A protein surface that mixes charged side chains with small nonpolar patches poses a chemical problem: a binder must cover the patches while compensating any charged group that it pulls away from water. The site here was such a surface, on arabinose 5-phosphate isomerase KdsD from Alphaproteobacteria, and the binder was a nanobody. All structures and binding effects described here were computed, and none was measured.

The target sequence was: MRIERVLRDKGGDVLTITPGAKVSQAAAMLSEKRIGALIVCEKGGGPEGILSERDIVRELGRSGAGCLDTPVSELMTAKIESCAKDDALDAVLTKMTEGRFRHMPVIENGQMIGLVSIGDVVKARLSELAMERDALQGMVMGH

The starting nanobody was: EVQLVESGGGVVQPGGSLRLSCVASRILVSSNVMAWYRQTPGNQRDWLATILISGRTVYADSVKGRFTVSRDNAKNTVYLQMNSLRPEDTALYYCRDPPYGYWGQGTLVTVSS

Modelled complex:
Amino acid sequence: MRIERVLRDKGGDVLTITPGAKVSQAAAMLSEKRIGALIVCEKGGGPEGILSERDIVRELGRSGAGCLDTPVSELMTAKIESCAKDDALDAVLTKMTEGRFRHMPVIENGQMIGLVSIGDVVKARLSELAMERDALQGMVMGH
Amino acid sequence: EVQLVESGGGVVQPGGSLRLSCVASRILVSSNVMAWYRQTPGNQRDWLATILISGRTVYADSVKGRFTVSRDNAKNTVYLQMNSLRPEDTALYYCRDPPYGYWGQGTLVTVSS
Repeated sequence: MRIERVLRDKGGDVLTITPGAKVSQAAAMLSEKRIGALIVCEKGGGPEGILSERDIVRELGRSGAGCLDTPVSELMTAKIESCAKDDALDAVLTKMTEGRFRHMPVIENGQMIGLVSIGDVVKARLSELAMERDALQGMVMGH
Repeated sequence: EVQLVESGGGVVQPGGSLRLSCVASRILVSSNVMAWYRQTPGNQRDWLATILISGRTVYADSVKGRFTVSRDNAKNTVYLQMNSLRPEDTALYYCRDPPYGYWGQGTLVTVSS
């Protein structure tokens, strides 16, 4: 199974925020849309970073509520690892776990076409294994 | 460990200009987000300007149009060009690789009438 299947099954567009937007605006978006991360980019630009709920909570703990008035660029993870739509689930899981990334943009031809979380990829892998189990059970029972 | 050394501060008249420098070691300014801040006595540090890995820049409203952040990757240095300086720009100025970089000693800018 490939990352393209994960993107198709997720639905919806990748949500983005500009680097100059306030962290409070990012927090509102994450809460309202019930998502764990935003891609940070200018309109028409490529991804410049990822801002997660974890990043915001960490900074609130370190610096207090004043961080809500700072730009997203001050809290985001700017060093991004990406994957391609044709990458295998196991290869992406290995990359995420070894590099300790929880989110990866999906890039094709220099363009971001989606965002996957480790939870998305694990969910897809569990579904794949459940389907394999059900097929094997059907084979045994059909004898 | 990462070191960031600010320099170029001094005394200038209102309307004058200064260029601050931030020399980095053990990180590349080309591969990190770099930012400038300032602090007046008794106050928290204020964010001023950021240069992203892409080279795009972001400015606080208080300095937009007057301050310009840039970098020289060959010298591993970030600059803050400050024009049209005002007495309220008097502060200790810092550079940093947010969000985790340590604060250095800073460089003092005094704008005296």

Numbering ran sequentially along each chain, without an antibody scheme, and residues belong to the nanobody unless marked as the target's. In the starting model, which served as the first lead, Y37, W47 and T50 hydrogen-bonded to target E74, while L52, S54 and R56 in CDR2 gathered around target E48.

The first variant changed S to G at position 31, V to T at position 58 and G to K at position 101. S31 had grazed target K79, V58 had brushed target P19 and G20, and G101 had no stable partner. Predicted binding strength shrank sharply. No reliable binding arrangement emerged, so the damage could not be traced to one mutation.

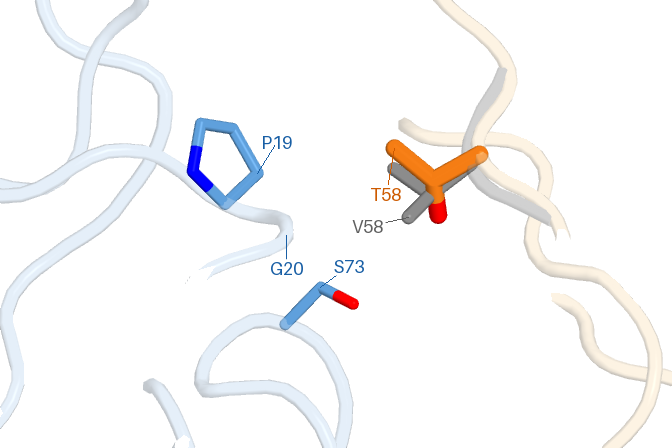
V to T at position 58 is shown near target P19, G20 and S73, with the old side chain gray, the new one orange and target residues blue. Dashes in these pictures mark polar contacts in a single prediction; the description keeps to bonds found in a majority of the models.

The next variant changed I to W at position 53, R to T at position 56 and P to H at position 98. I53 had rested on target A78 and P98 on target E74, while R56 lay against target E42 and formed a salt bridge with target E48. With these mutations, the nanobody became a much weaker predicted binder. It could not be placed with confidence, perhaps because three contacting side chains changed at once.

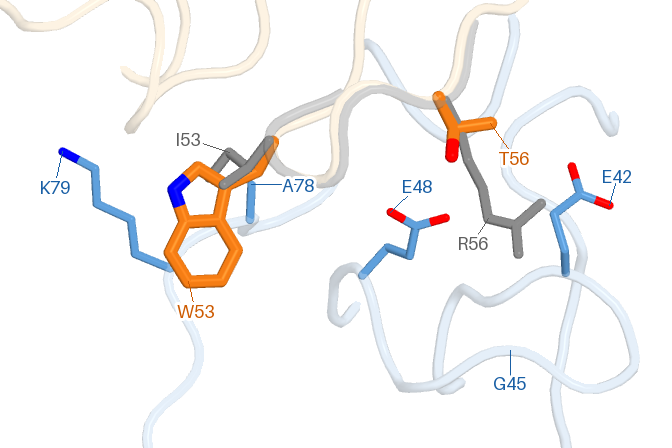
I to W at position 53 and R to T at position 56 are shown with target E42, E48, A78 and K79.

Another variant combined S to G at position 31, V to L at position 33 and R to K at position 96. In CDR1, S31 had skimmed target K79, and V33 target S73, M76 and A78. In CDR3, R96 had sat near the like charge of target R62. The variant looked like a far worse binder than the current lead in the prediction. No dependable complex was available to explain why, although lysine would have kept the positive charge at position 96.

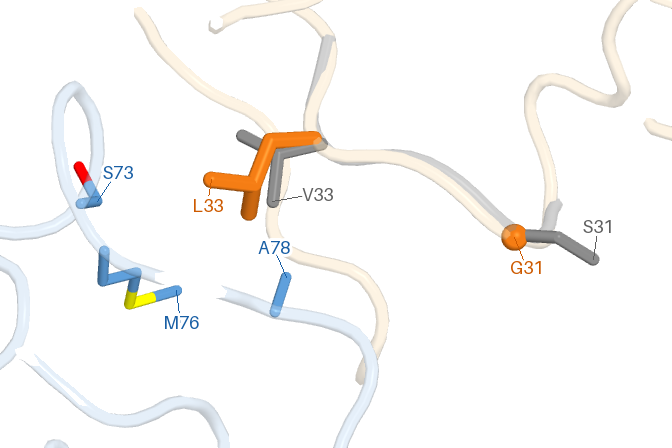
V to L at position 33 and S to G at position 31 are shown with target S73, M76 and A78.

R to N at position 56 was then paired with G to K at position 101. R56 had contacted target E42 and E48, whereas G101 had no lasting contact. The pair was a predicted gain for binding and became the current lead. N56 hydrogen-bonded to target E48 in place of the salt bridge, V58 settled against target P19, and K101 found no regular partner. R96 no longer sat close to target R62, and P99 lost its contacts with target R62 and L75. A compact hydrogen bond and less charge repulsion may have helped, but neither mutation could be credited alone.

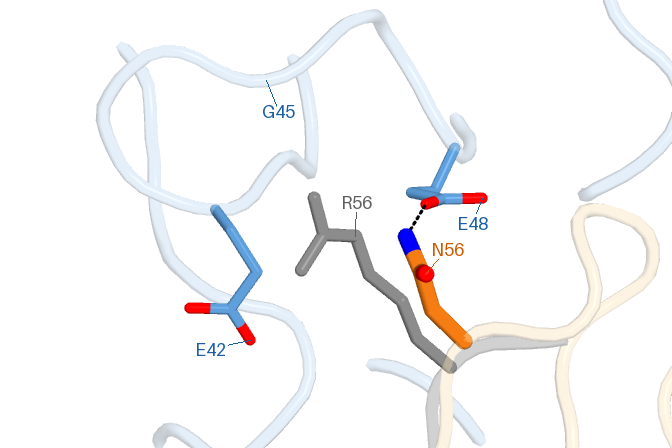
R to N at position 56 is shown with target E42, G45 and E48.

On this lead came T to H at position 50, I to V at position 53 and V to H at position 58. T50 had hydrogen-bonded to target E74, I53 had leaned on target A78, and V58 on target P19. Computed binding strength fell steeply, and no trustworthy complex formed. Two bulky histidines may have crowded the CDR2 face, though the shorter side chain at position 53 could also have contributed.

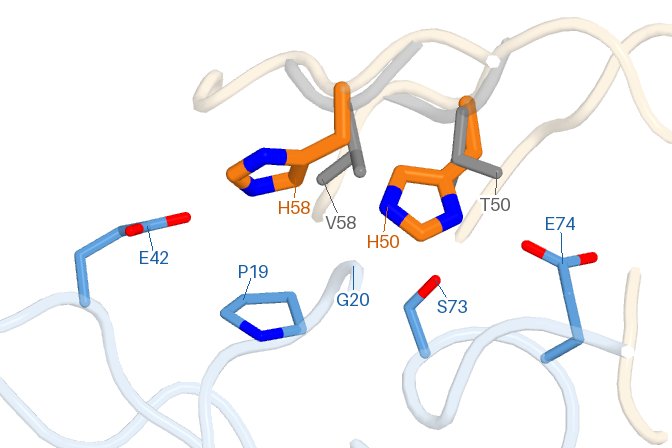
V to H at position 58 and T to H at position 50 are shown with target P19, G20, S73 and E74.

A single mutation followed, P to D at position 99, where the proline no longer held a persistent contact. Once it was introduced, the nanobody was expected to bind far more weakly. Its placement became uncertain, and the contacts did not explain the loss. In this sequence background, the shape of CDR3 may have depended on the proline.

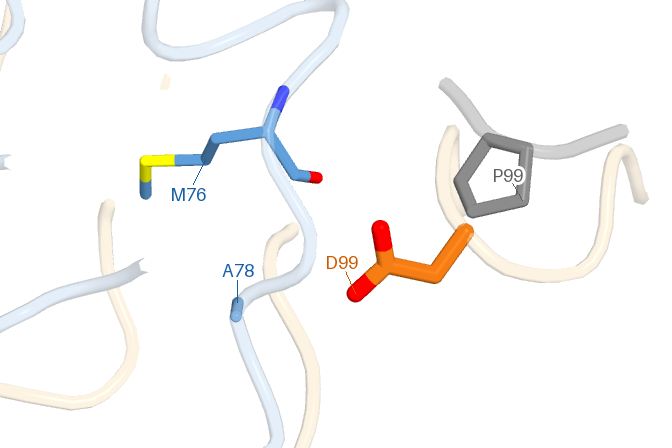
P to D at position 99 is shown with target M76 and A78.

The neighboring mutation, P to S at position 98, replaced a ring that had lain against target E74. This variant looked like a better binder in the model and became the current lead. S98 made no consistent target contact, so a new bond did not account for the gain. Serine may have relaxed the loop or been easier to accommodate near a carboxylate.

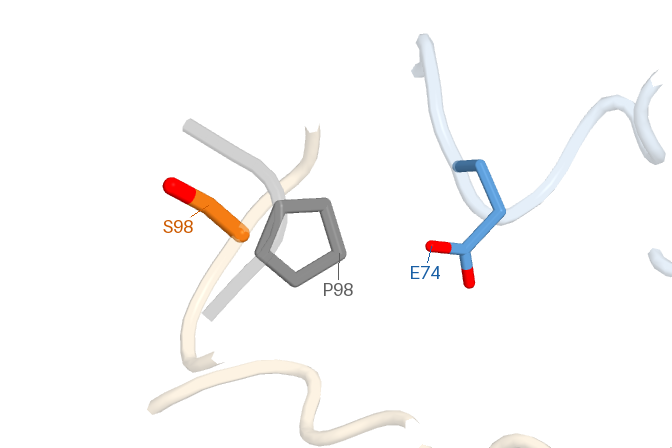
P to S at position 98 is shown with target E74.

Next came S to E at position 31, L to S at position 52 and Y to F at position 100. S31 had lightly touched target K79, L52 had covered target P19 and E48, and Y100 now lay against target E59. The combination was a large predicted loss for binding and gave no credible complex. Losing the nonpolar bulk of leucine was a plausible cause, but the added charge and the missing tyrosine hydroxyl were not tested separately.

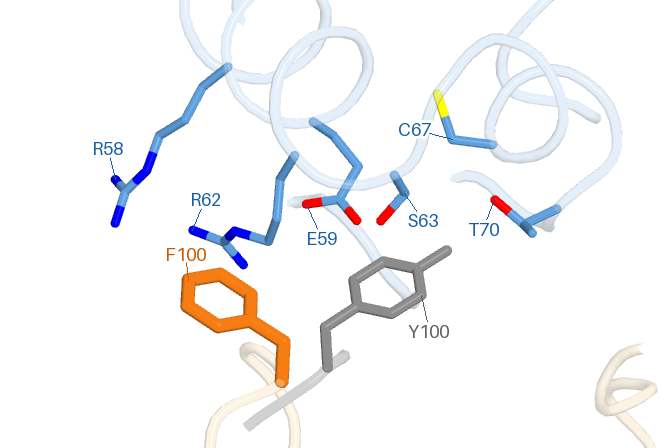
Y to F at position 100 is shown with target R58, E59 and R62.

A further variant changed L to I at position 28, S to I at position 31 and P to A at position 99. L28 had no stable contact, S31 had grazed target K79, and P99 had brushed target R62, E74 and L75. Its modelled binding strength dropped greatly. The nanobody found no well-defined orientation, and such faint original contacts suggested an effect on loop shape.

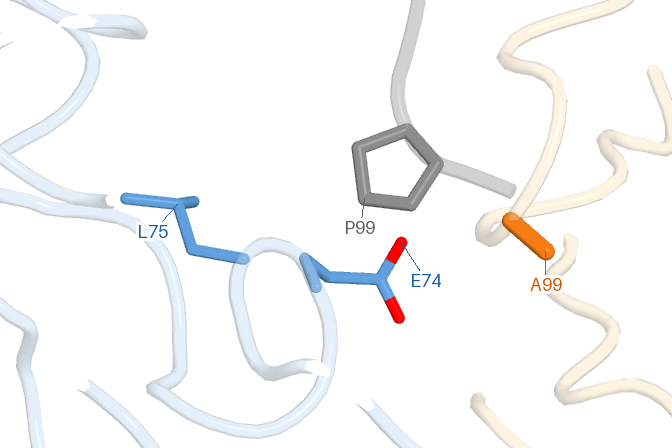
P to A at position 99 is shown with target E74 and L75.

I to P at position 53 was tried with P to L at position 99. I53 had rested on target A78, while P99 only skimmed target R62, E74 and L75. The nanobody became a far weaker predicted binder, with no reliable placement. Proline restricts the backbone, so adding one to CDR2 and removing one from CDR3 could have disturbed either loop.

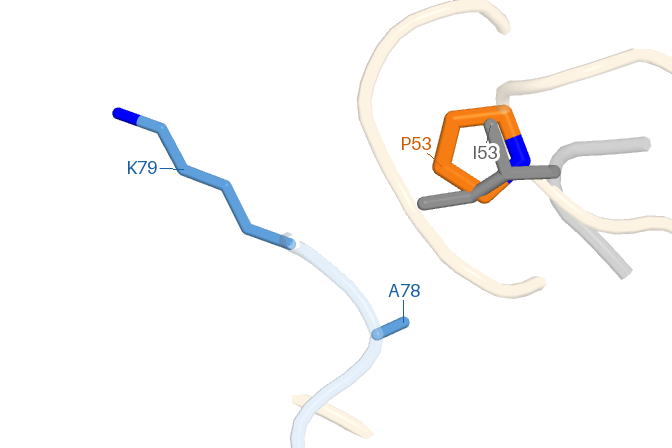
I to P at position 53 is shown with target A78 and K79.

The following variant carried V to W at position 33, P to R at position 99 and Y to K at position 100. V33 and P99 had made glancing contacts around target E74, and Y100 had leaned on target E59. It looked like a much worse binder than the current lead in the calculation. The nanobody sat differently, with W33 against target P47 and E48, K100 against target E48, and R99 without a stable partner. The added bulk and charge may have been incompatible with the earlier fit.

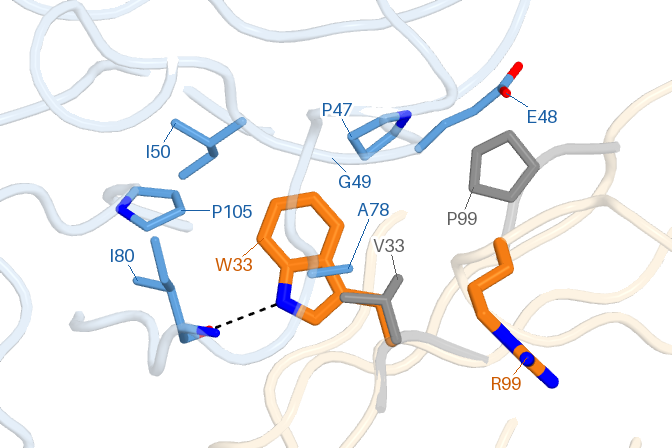
V to W at position 33 and P to R at position 99 are shown with target P47, E48 and A78.

Then L to P at position 28, V to T at position 58 and P to D at position 99 were combined. L28 had no regular partner, V58 lightly touched target P19 and G20, and P99 grazed target R62, E74 and L75. Together they were a predicted gain for binding, and all three were carried forward. The nanobody shifted: T58 pressed against target P19, D99 brushed target A78 and K79, and P28 made no lasting contact. W47 lost its packing against target E74 but gained target G20, T50 lost its hydrogen bond to target E74, and R96 formed a salt bridge with that glutamate. This new charge pairing may have driven the gain. D99 had been damaging alone in an earlier lead, so its effect apparently depended on the surrounding sequence.

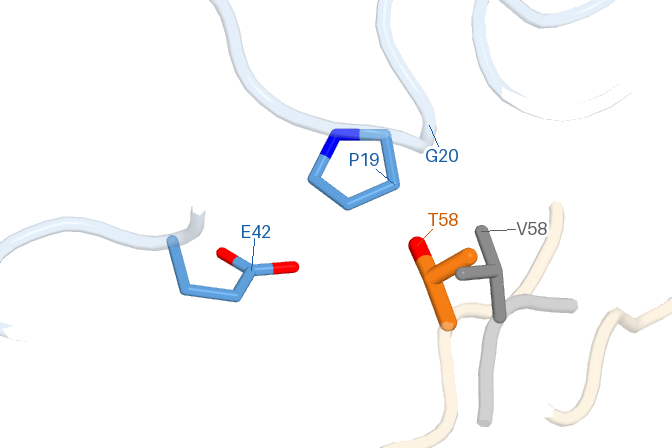
V to T at position 58 is shown with target P19, G20 and E42.

T to P at position 57 altered a residue that had only skimmed target E42. Predicted binding strength persisted at about the same level, and the current lead was kept. P57 had no consistent contact, and R96 lost its close packing with target E74. Threonine at this position seemed to contribute little.

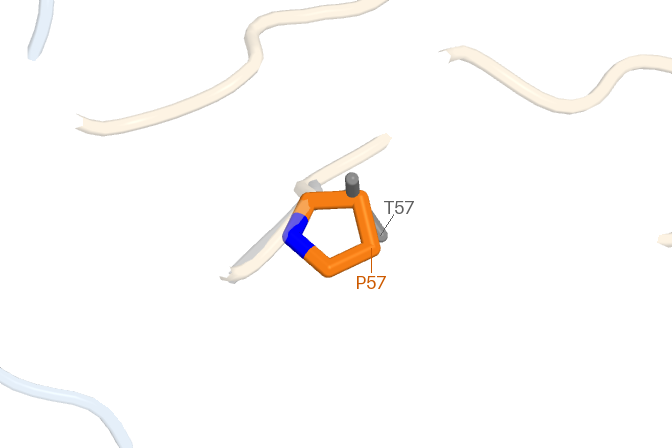
T to P at position 57 is shown in close-up.

I to R at position 53 replaced a side chain that now lay across target A78 and K79. Once arginine was introduced, the nanobody became a weaker binder in the model. R53 still touched both residues, while R96 lost its packing against target E74. A branched nonpolar group probably suited this patch better than a flexible positive one beside a lysine.

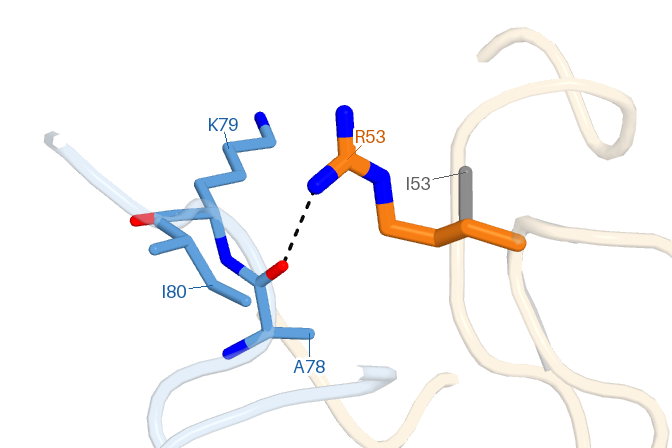
I to R at position 53 is shown with target A78, K79 and I80.

S to D at position 54 replaced a hydroxyl side chain at a residue hydrogen-bonded to target E48. The variant looked like a far worse predicted binder than the current lead. The nanobody adopted another orientation, in which D54 hydrogen-bonded to target S82 but lay near the like charge of target E81. Repulsion from target E48 had probably displaced it.

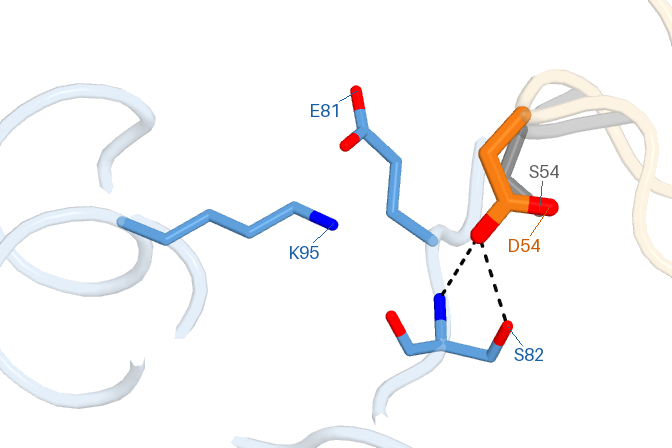
S to D at position 54 is shown with target E81, S82 and K95.

Another variant changed T to V at position 58, S to P at position 98 and K to G at position 101, restoring three starting residues. In the current lead, T58 rested on target P19, S98 hydrogen-bonded to target E74, and K101 held that glutamate through a salt bridge and a hydrogen bond to its backbone. The reversal was a large computed loss for binding and left no convincing complex. Removing two partners of target E74 was a likely cause, although position 58 changed too.

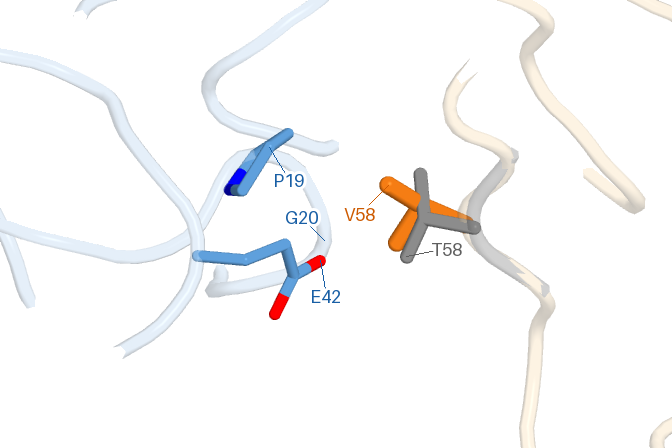
T to V at position 58 is shown with target P19, G20 and E42.

T to G at position 50 removed the side chain of a residue that now hydrogen-bonded to target S73. Expected binding strength shrank drastically, and the nanobody could not be reliably positioned. Glycine probably cost both that bond and some rigidity at the base of CDR2.

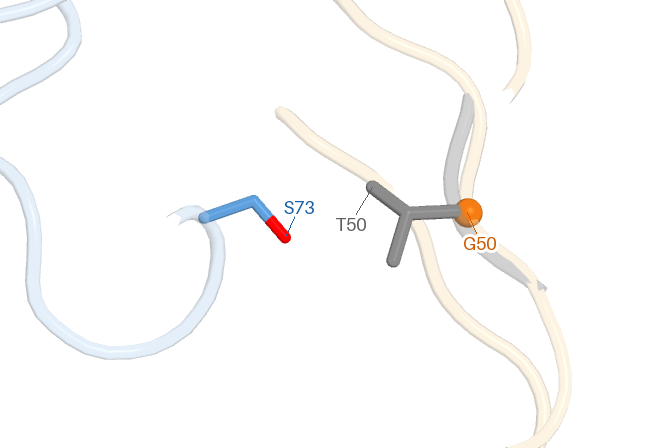
T to G at position 50 is shown with target S73.

S to D at position 31 was paired with I to V at position 53. S31 had grazed target K79, and I53 had covered target A78 and K79. The nanobody became a much weaker predicted binder. D31 still only brushed target K79, forming no salt bridge, and V53 held no stable contact. Valine may have been too short to reach the patch, though the aspartate could have shared responsibility.

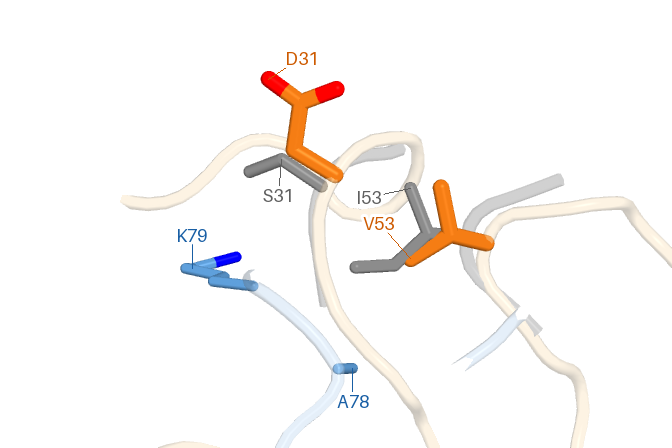
I to V at position 53 and S to D at position 31 are shown with target A78 and K79.

The best design overall carried L to P at position 28, R to N at position 56, V to T at position 58, P to S at position 98, P to D at position 99 and G to K at position 101. It was predicted to bind far better than the starting nanobody, and its interface was modelled with confidence.

Its sequence was: EVQLVESGGGVVQPGGSLRLSCVASRIPVSSNVMAWYRQTPGNQRDWLATILISGNTTYADSVKGRFTVSRDNAKNTVYLQMNSLRPEDTALYYCRDSDYKYWGQGTLVTVSS

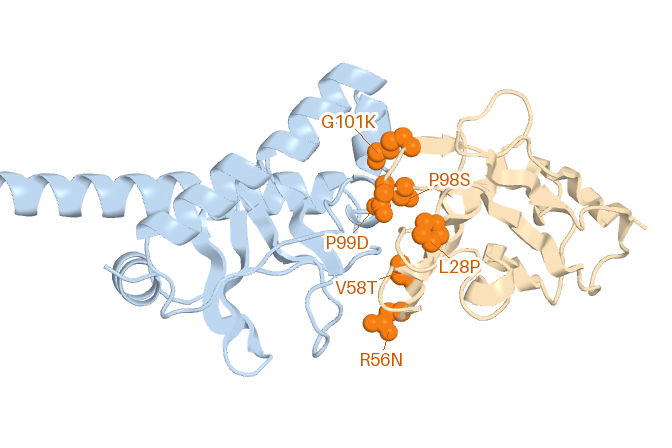
The whole final complex is shown with the target pale blue, the nanobody pale orange and the side chains that differ from the start as orange spheres.

The predictions favored a binder that met two target glutamates in different ways. Target E74 was surrounded by hydrogen bonds from Y37 and S98 and by the positive charges of R96 and K101. Target E48 was served by the small neutral donors S54 and N56. Around these, W47 covered target G20 and P71, L52 and T58 lay against target P19, T50 hydrogen-bonded to target S73, and the nonpolar I53 reached target A78 and K79.

The clearest things to avoid, each predicted from a single mutation, were a negative charge at position 54, glycine at position 50 and arginine at position 53. Every other replacement of I53, and every change at positions 31 and 33, also fared poorly, though always alongside other mutations. Position 57 tolerated proline, whereas position 99 gave up its proline successfully only for aspartate, in a design that also held P28, T58 and S98.